User: The target is a TraR/DksA family transcriptional regulator from Streptomycetaceae, and the binder is an 82-residue minibinder.
Target sequence: MAAKKTAGGVTTAEDEAAVPSARTGGLAVRPGEDPWTPDEVAEARSVLQAEVLRLRSELVHSQEELTGLMRDSGDGAGDDQADTGTKNITREHELALAANAREMLEQTEHALERLDAGTYGLCEVCGRPIGKARMQAFPRATLCVEDKQKQERRG
Starting binder: SARRRLERRGEREFRRLLRAFEREFRKIARRVPARDLRREAVKAALRLFHPFMRRMAKLSEDEFQRHFDRLMDRLEELLRQQ

Predicted starting complex, target first:
């Protein structure tokens, strides 16, 4: 059994949260944050699962709209060029919405995988904790503030 | 421009959120021991921040991140004043 050592001071619980392990049930927290509780983990999972359902529903609706547009295009062998142009613009808009929803769905499913793997809340570039409160506000976040800012400057 | 108008609406809604948070913080500070105050204040901040994000869904993620940082800065300021 490892010796229990706490640094004398006002922030001892914060010092212990720096490096969680899967066996301690600990998702990562920043210094000064309380450990994730089972209820907090369950809430994060619930939020992400609800978002998956919402996005899958959105994609079903988008597919129905696109199917309708394609049938109209196939039936429109007599259409003038203005009608064809309008239908193409509407189709391109629906395709863009679907691509965005698919990307969001992938990010949401990725976050659920990270919850299961115990890596939820770690920055995917540097491995440091993003922060529990930040994850609760932005459940799909994969980068800490520093690495997100670096990515934006490179871009 | 439309973007500037959206940002001004976001600022107004954020200020309303901030006033609501300050009210909740004072209630919590009267009822919760000092050792629990940060935890309860963070919970209150998140309860208020999620509806703000839903009301202002057209704001960018970067705008939400900046508002979140401002909210957490205010939370830390209020904790210091205790």
């Amino acid at each position: 059994m490892a010796a229990k050592k706490t640094a004398g001071g006002v922030t001892t619980a914060e010092d212990e949260a720096a490096v969680p392990s899967a066996r301690t049930g600990g998702l990562a927290v920043r210094p000064g944050e309380d450990p994730w509780t089972p209820d907090e983990v369950a809430e994060a999972r619930s939020v992400l699962q609800a978002e998956v359902l919402r996005l899958r529903s959105e994609l079903v609706h988008s597919q129905e709209e696109l199917t309708g547009l394609m049938r109209d295009s196939g039936d429109g062998a007599g259409d003038d060029q203005a009608d064809t142009g309008t239908k193409n613009i509407t189709r391109e808009h629906e395709l863009a919405l679907a691509a965005n929803a698919r990307e969001m769905l992938e990010q949401t499913e990725h976050a659920l995988e990270r919850l299961d793997a115990g890596t939820y809340g770690l920055c995917e570039v540097c491995g440091r904790p993003i922060g529990k409160a930040r994850m609760q506000a932005f459940p799909r976040a994969t980068l800490c503030v520093e690495d997100k800012q670096k990515q934006e400057r490179r871009g | 421009s439309a973007r500037r108008r959206l940002e001004r609406r976001g600022e107004r809604e954020f200020r309303r959120l901030l006033r609501a948070f300050e009210r909740e913080f004072r209630k919590i500070a009267r009822r919760v021991p000092a050792r629990d105050l940060r935890r309860e204040a963070v919970k209150a901040a998140l309860r208020l921040f999620h509806p703000f994000m839903r009301r202002m869904a057209k704001l960018s993620e970067d705008e939400f991140q900046r508002h979140f940082d401002r909210l957490m800065d205010r939370l830390e300021e209020l904790l210091r004043q205790q």
Every structure and every binding result we discuss is computed, and none has been measured. The first round makes two changes to the binder, R38L and D62E. What happens?

Reply: Predicted binding is much reduced, so the starting design remains the parent. In the parent, D62 on helix 3 forms a salt bridge with the target's K148, though it also sits near the like-charged E152. R38 on helix 2 only grazes the target's G32. With both changes, the model no longer places the binder clearly, so no new contacts can be read. E62 keeps the negative charge but is longer, which may suit this spot less well. The pair was tested together, so neither change can be singled out.

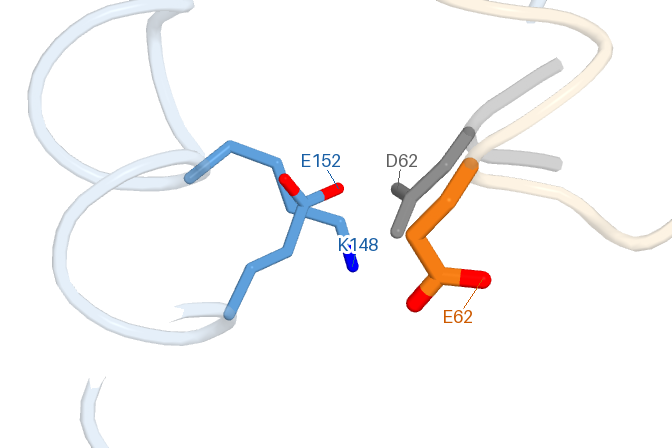
D62E near the target's K148 and E152, with the old side chain in gray, the new one in orange and the target's residues in blue. Each close-up shows one of several predicted models, with close polar atoms joined by dashes; the text goes by what most predictions agree on, which may be fewer bonds.

User: Next, from the same parent, F68T and D69P, neighbours on helix 3. How do they do?

Reply: Together they are predicted to be very harmful, and the parent stands. F68 lies against the target's A133, R134, A137 and F138, the broadest contact the binder makes, while D69 forms a salt bridge with R134. Neither contact can be traced in the variant, whose placement is uncertain. A likely reason is that threonine offers far less greasy surface than phenylalanine, and proline has no charge to offer R134 and tends to disturb a helix. Which change matters more is not resolved.

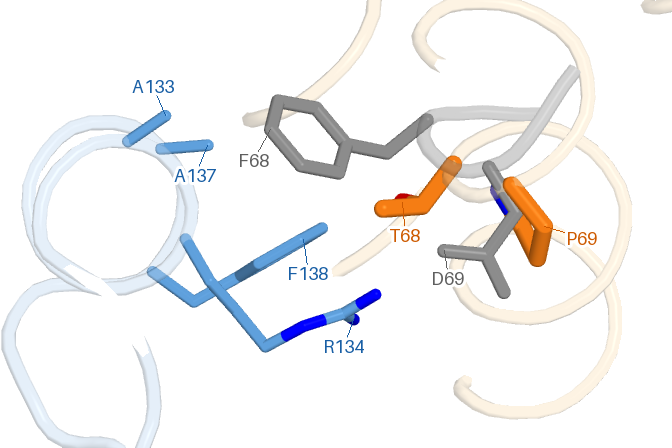
F68T and D69P laid onto the parent's pose, beside the target's A133, R134, A137 and F138.

User: What about L46F on helix 2 with Q65M on helix 3?

Reply: The modelled interaction gets much weaker, so neither change is kept. L46 rests on the target's Q136 and A137. Q65 hydrogen-bonds to R134 and also touches F138. Once both are replaced, the predicted pose is too unsure to show what F46 or M65 would meet. Phenylalanine is bulkier than leucine and may not fit against A137, but this pair cannot tell us whether position 46 or 65 is at fault.

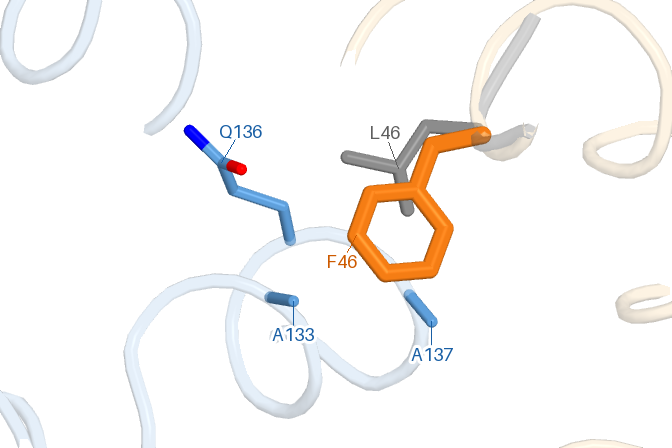
L46F laid onto the parent's pose, near the target's A133, Q136 and A137.

User: Now E61R and F68G, both on helix 3?

Reply: Another large predicted loss, and the parent is unchanged. E61 lies at the edge of the interface, just reaching the target's F138, whereas F68 covers A133, R134, A137 and F138. Glycine has no side chain to cover that patch, which probably hurts. E61R also reverses a charge, so the blame can't be assigned with certainty, and the variant has no dependable pose to consult.

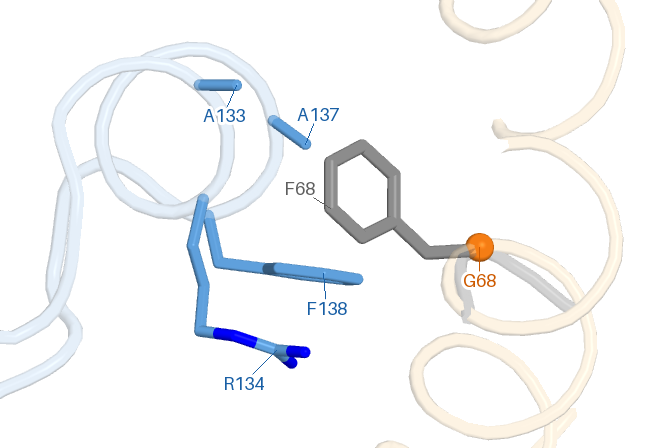
F68G laid onto the parent's pose, beside the target's A133, R134, A137 and F138.

User: The next round pairs R39Y with L46T, on helix 2.

Reply: Predicted binding is greatly reduced. R39 has only a marginal contact with the target's D34, while L46 sits on Q136 and A137. Threonine is smaller and more polar than leucine, so it would be expected to cover A137 less well. That is an inference from the parent's contacts, since the variant's own are not reliably modelled, and R39Y may contribute too. The parent carries on.

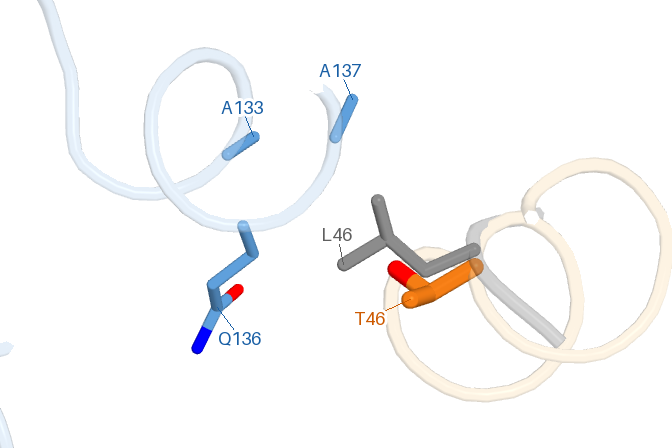
L46T laid onto the parent's pose, near the target's A133, Q136 and A137.

User: Here is a single change: M53L, on helix 2.

Reply: Alone, it is predicted to be very harmful, so M53 stays. M53 packs against the target's F138. Leucine is also hydrophobic, but it is shorter and branched, so it may not reach or fill the space beside that ring in the same way. The model loses its clear view of the complex, leaving the new contact unknown. Because nothing else changed, the loss does belong to this position.

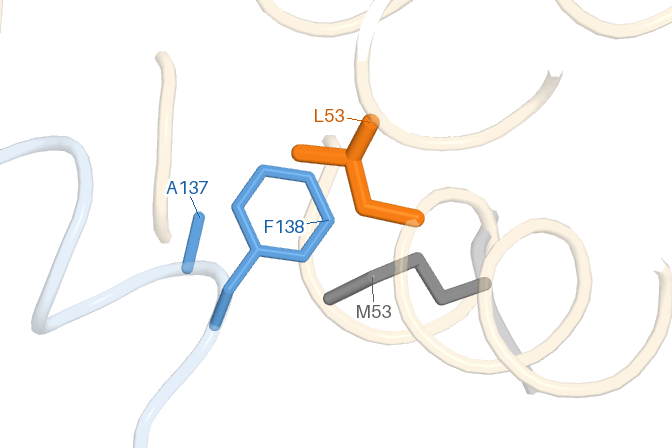
M53L laid onto the parent's pose, by the target's A137 and F138.

User: And L46F together with F64Y?

Reply: The modelled interaction is far weaker, and the parent holds. L46 contacts the target's Q136 and A137, and F64 on helix 3 contacts F138. Tyrosine keeps the aromatic ring of F64 but adds a polar hydroxyl, and F46 brings extra bulk to the A137 side. Either could upset the fit. The two are not separated here, and the pose is too doubtful to show which contact fails.

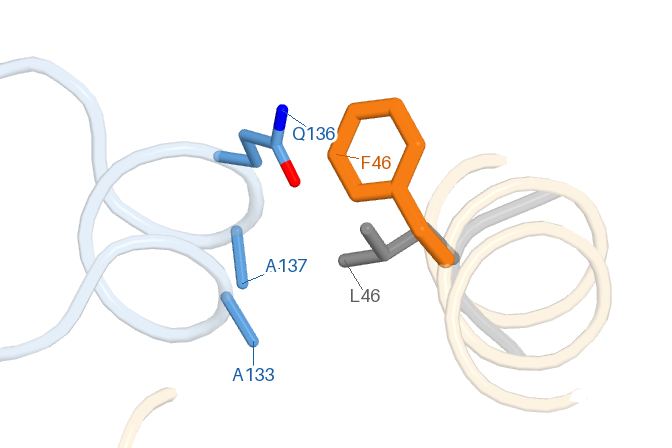
L46F laid onto the parent's pose, near the target's A133, Q136 and A137.

User: E61S and F68Y come next. Tyrosine is close to phenylalanine, so how does it fare?

Reply: The pair is predicted to be very harmful. F68 spans the target's A133, R134, A137 and F138, and tyrosine would place a hydroxyl somewhere in that largely greasy surrounding, a plausible cost. E61S removes a charge near F138, where E61 makes only a slight contact. No trustworthy pose comes out of the model, so the share owed to each change stays open. The parent keeps both original residues.

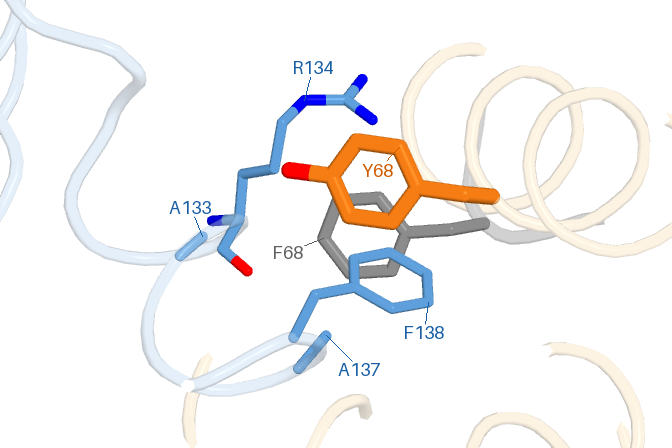
F68Y laid onto the parent's pose, beside the target's A133, R134, A137 and F138.

User: What do two larger aromatics on helix 2 do, L46Y and M53W?

Reply: They bring a large drop in predicted binding. In the parent, L46 covers the target's Q136 and A137 while M53 lies on F138. Both replacements are bulkier and ring-shaped, and may be too big for the space those residues occupy. The predicted complex is no longer well defined, so the clash is only a suspicion, and the two changes share the result. The parent remains.

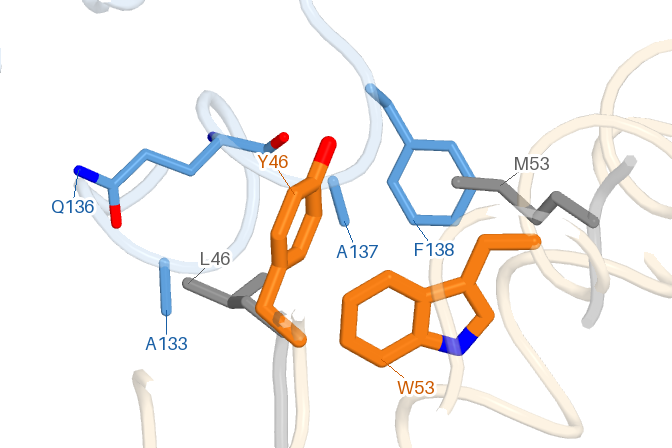
L46Y and M53W laid onto the parent's pose, near the target's A133, Q136, A137 and F138.

User: V42N on helix 2 with E61Q on helix 3?

Reply: Predicted binding falls sharply. That is more than the parent's contacts would suggest, since V42 only brushes the target's A133 and E61 only brushes F138. Asparagine is polar where valine is greasy, and glutamine lacks glutamate's charge; one or both may matter. With no firm pose for the variant, the contacts don't explain the size of the loss. Neither change is carried forward.

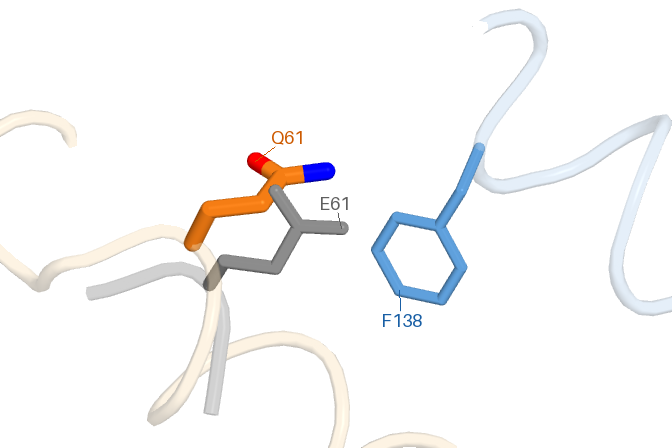
E61Q close to the target's F138.

User: Then D73K alone, toward the end of helix 3?

Reply: It is predicted to be helpful, and it joins the parent. D73 has no steady contact with the target, and K73 has none either. The change swaps a negative charge for a positive one, which might act at longer range or within the binder itself, but the contacts don't show how. What the round does isolate is that lysine is favoured over aspartate here.

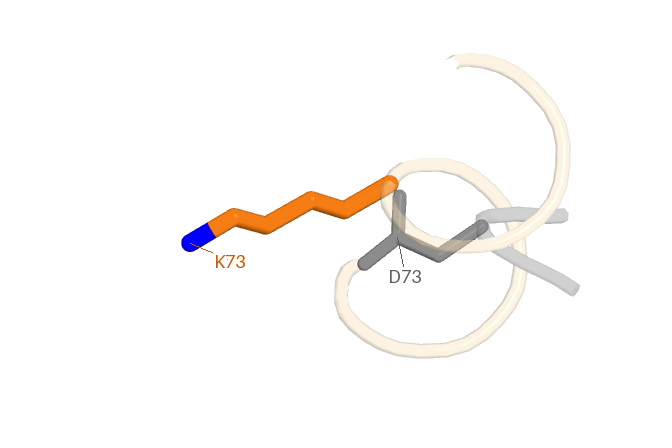
D73K, with no target residue close enough to be drawn.

User: With K73 in the parent, what does L46I do?

Reply: By itself it makes the modelled interaction much weaker, so L46 is retained. Isoleucine is as greasy as leucine and similar in size, but it branches nearer the backbone, and that difference in shape may spoil the contact with the target's Q136 and A137. The model gives no settled pose to confirm this. This time the loss can be pinned on position 46.

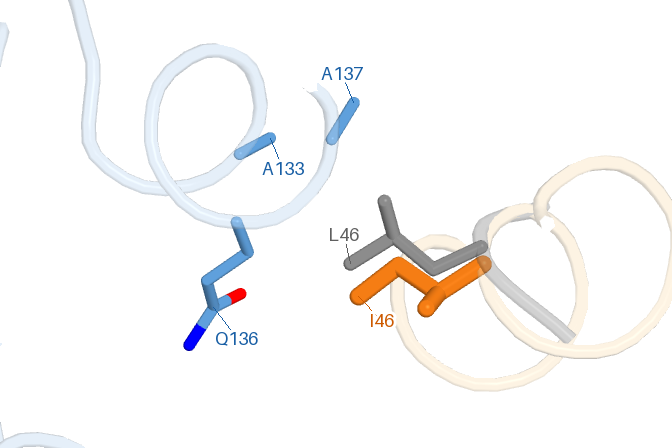
L46I laid onto the parent's pose, near the target's A133, Q136 and A137.

User: And F68D, also on its own?

Reply: It is predicted to be very harmful, and the parent keeps F68. Here a large aromatic side chain that covers the target's A133, R134, A137 and F138 gives way to a small, charged one. Aspartate might appeal to R134, but it is a poor match for the alanines and the phenylalanine, which probably outweighs that. The binder's position becomes unclear in the model, and this single change accounts for it.

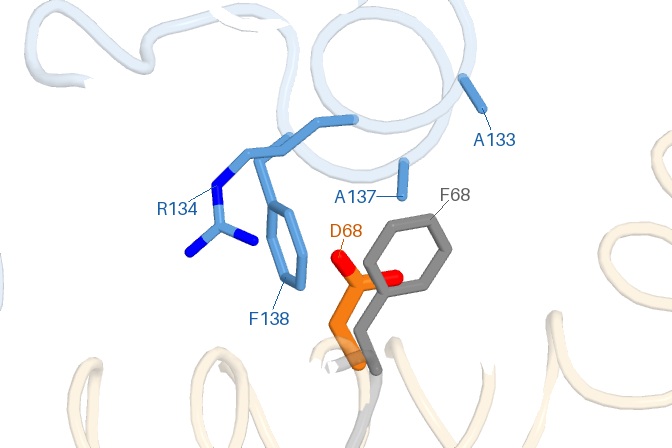
F68D laid onto the parent's pose, beside the target's A133, R134, A137 and F138.

User: Next come E7Q on helix 1 and F64K on helix 3.

Reply: Predicted binding is improved, and both changes enter the parent. Position 7 has no steady contact with the target before or after. At position 64, lysine still lies against F138, as phenylalanine did; its long carbon chain can plausibly do that. F49 on helix 2 also gains a contact with the target's A137. The gain belongs to the pair, as neither change was tested alone.

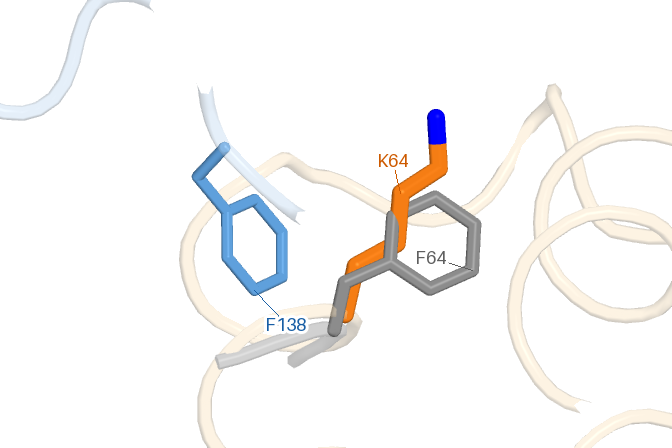
F64K beside the target's F138.

User: From that parent, K58G in a loop and Q65M on helix 3?

Reply: The modelled interaction gets stronger again, and the parent takes up both. M65 gives up the hydrogen bond that Q65 made to the target's R134 but keeps its contact with F138. F49 loses its touch on A137. Position 58 meets no target residue either way. Methionine's greasy side chain may suit F138 better than glutamine's polar one, though K58G could equally be behind the improvement.

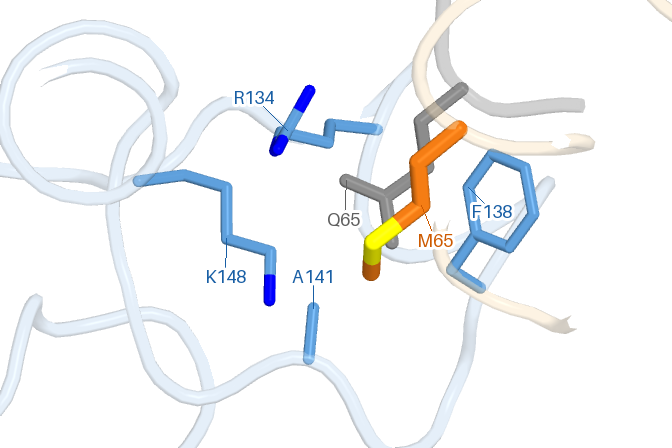
Q65M near the target's R134, F138, A141 and K148.

User: D62T and M72T, both on helix 3?

Reply: Predicted binding is much reduced, although this time the pose is clear enough to read. D62's salt bridge with the target's K148 disappears. T62 instead touches Q149 and hydrogen-bonds to its backbone and to E152. E61 leaves F138 and takes over the salt bridge with K148, and R66 loses its own with E152. T72 stays at the margin of A133, as M72 was. Losing the charge at 62 probably drives this reshuffling, but M72T is not ruled out. The parent is kept.

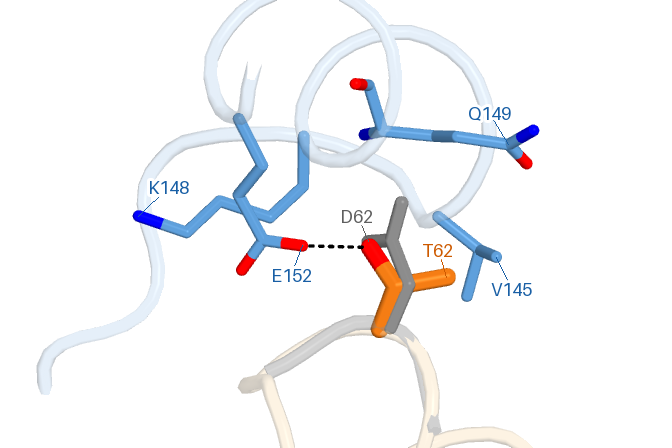
D62T near the target's V145, K148, Q149 and E152, with the old binder laid onto the new pose.

User: Now E61V with R66K?

Reply: Predicted binding is about unchanged, so the parent stays as it is. In this parent, E61 contacts the target's F138 and forms a salt bridge with R140, while R66 forms one with E152. V61 has no charge for R140 and only skims F138, and K66, though still positive, sits loosely by E152. The pair seems harmless despite these thinner contacts, and the contacts don't say what makes up for them.

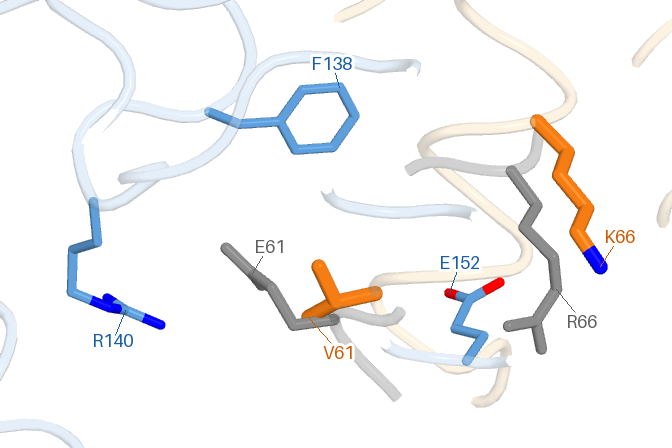
E61V and R66K near the target's F138, R140 and E152.

User: What does M72A do alone?

Reply: It is predicted to be very harmful, and M72 remains. M72 makes only a faint contact with the target's A133, and the much smaller alanine makes no steady one. Lost greasy surface is a reasonable guess, yet such a slight contact hardly accounts for so large a drop. The result itself is clearly tied to this residue.

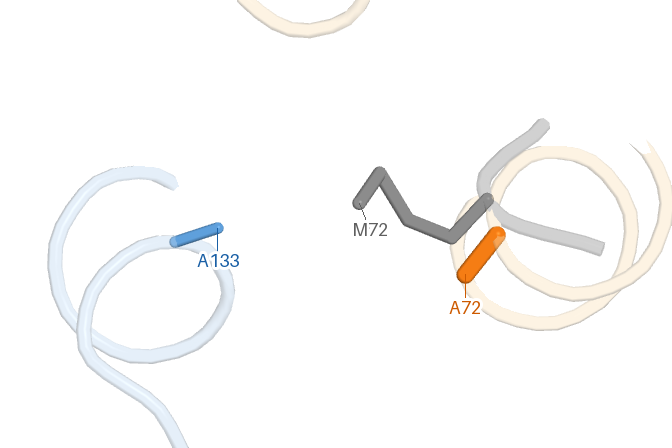
M72A near the target's A133.

User: And E61L alone?

Reply: The modelled interaction becomes much weaker, so E61 is retained. L61 still packs against the target's F138 but cannot form the salt bridge with R140. That loss is tempting as an explanation, but E61V gave it up too, alongside R66K, with no predicted penalty. The contacts therefore leave the difference between leucine and valine unexplained.

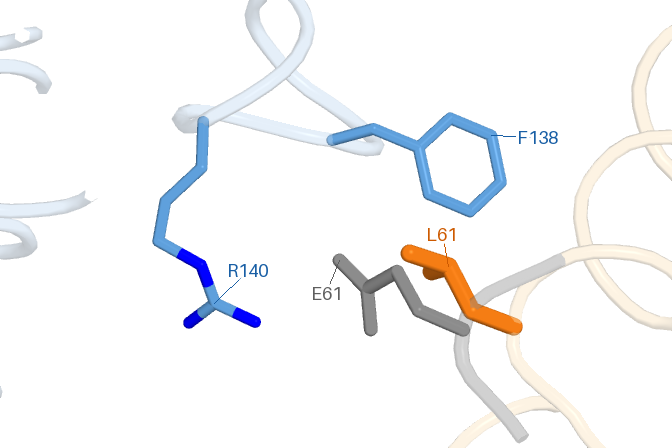
E61L beside the target's F138 and R140.

User: Which design comes out best, and how does it differ from the start?

Reply: It is the parent as it now stands, carrying E7Q, K58G, F64K, Q65M and D73K. Its predicted binding is far better than the starting design's, and its modelled interface is confident.
Final binder: SARRRLQRRGEREFRRLLRAFEREFRKIARRVPARDLRREAVKAALRLFHPFMRRMAGLSEDEKMRHFDRLMKRLEELLRQQ

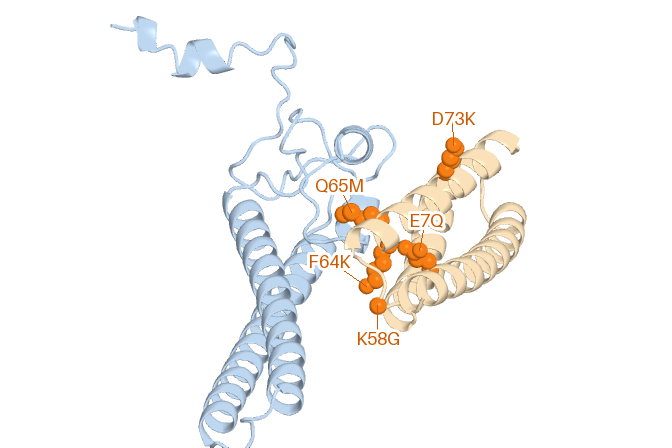
The whole final complex, with the target in pale blue, the binder in pale orange and the changed side chains as orange spheres.

User: So what does this target want from a binder?

Reply: The predictions favor a greasy core with charges around it. On helix 2, L46 sits on the target's Q136 and A137, and M53 on F138. Keep leucine at 46: isoleucine alone is predicted to be very harmful, and phenylalanine, tyrosine and threonine each appear only in losing pairs. Keep methionine at 53, since even leucine fails there. F49 also supports F138, but no change tests it.

On helix 3, F68 is the broad anchor across A133, R134, A137 and F138. Aspartate alone fails there, and threonine, glycine and tyrosine do no better in pairs. Positions 64 and 65 are more adaptable: lysine and methionine keep contact with F138 and arrive in improved designs, each with a partner change that may share the credit. M72 should stay, though its faint contact doesn't explain why.

The surrounding charges answer the target's own. D62 pairs with K148, D69 with R134, E61 with R140 and R66 with E152. Both replacements of D62 lose, but always with a second change, and D69 is tested only as proline beside F68T. E61 is less clear-cut: leucine alone is harmful, while valine with R66K is harmless.

Away from the contacts, lysine at 73 is favoured over aspartate for reasons the model doesn't show. The main things to avoid are polar, charged or undersized residues at 68, and any assumption that a similar greasy residue can stand in at 46 or 53.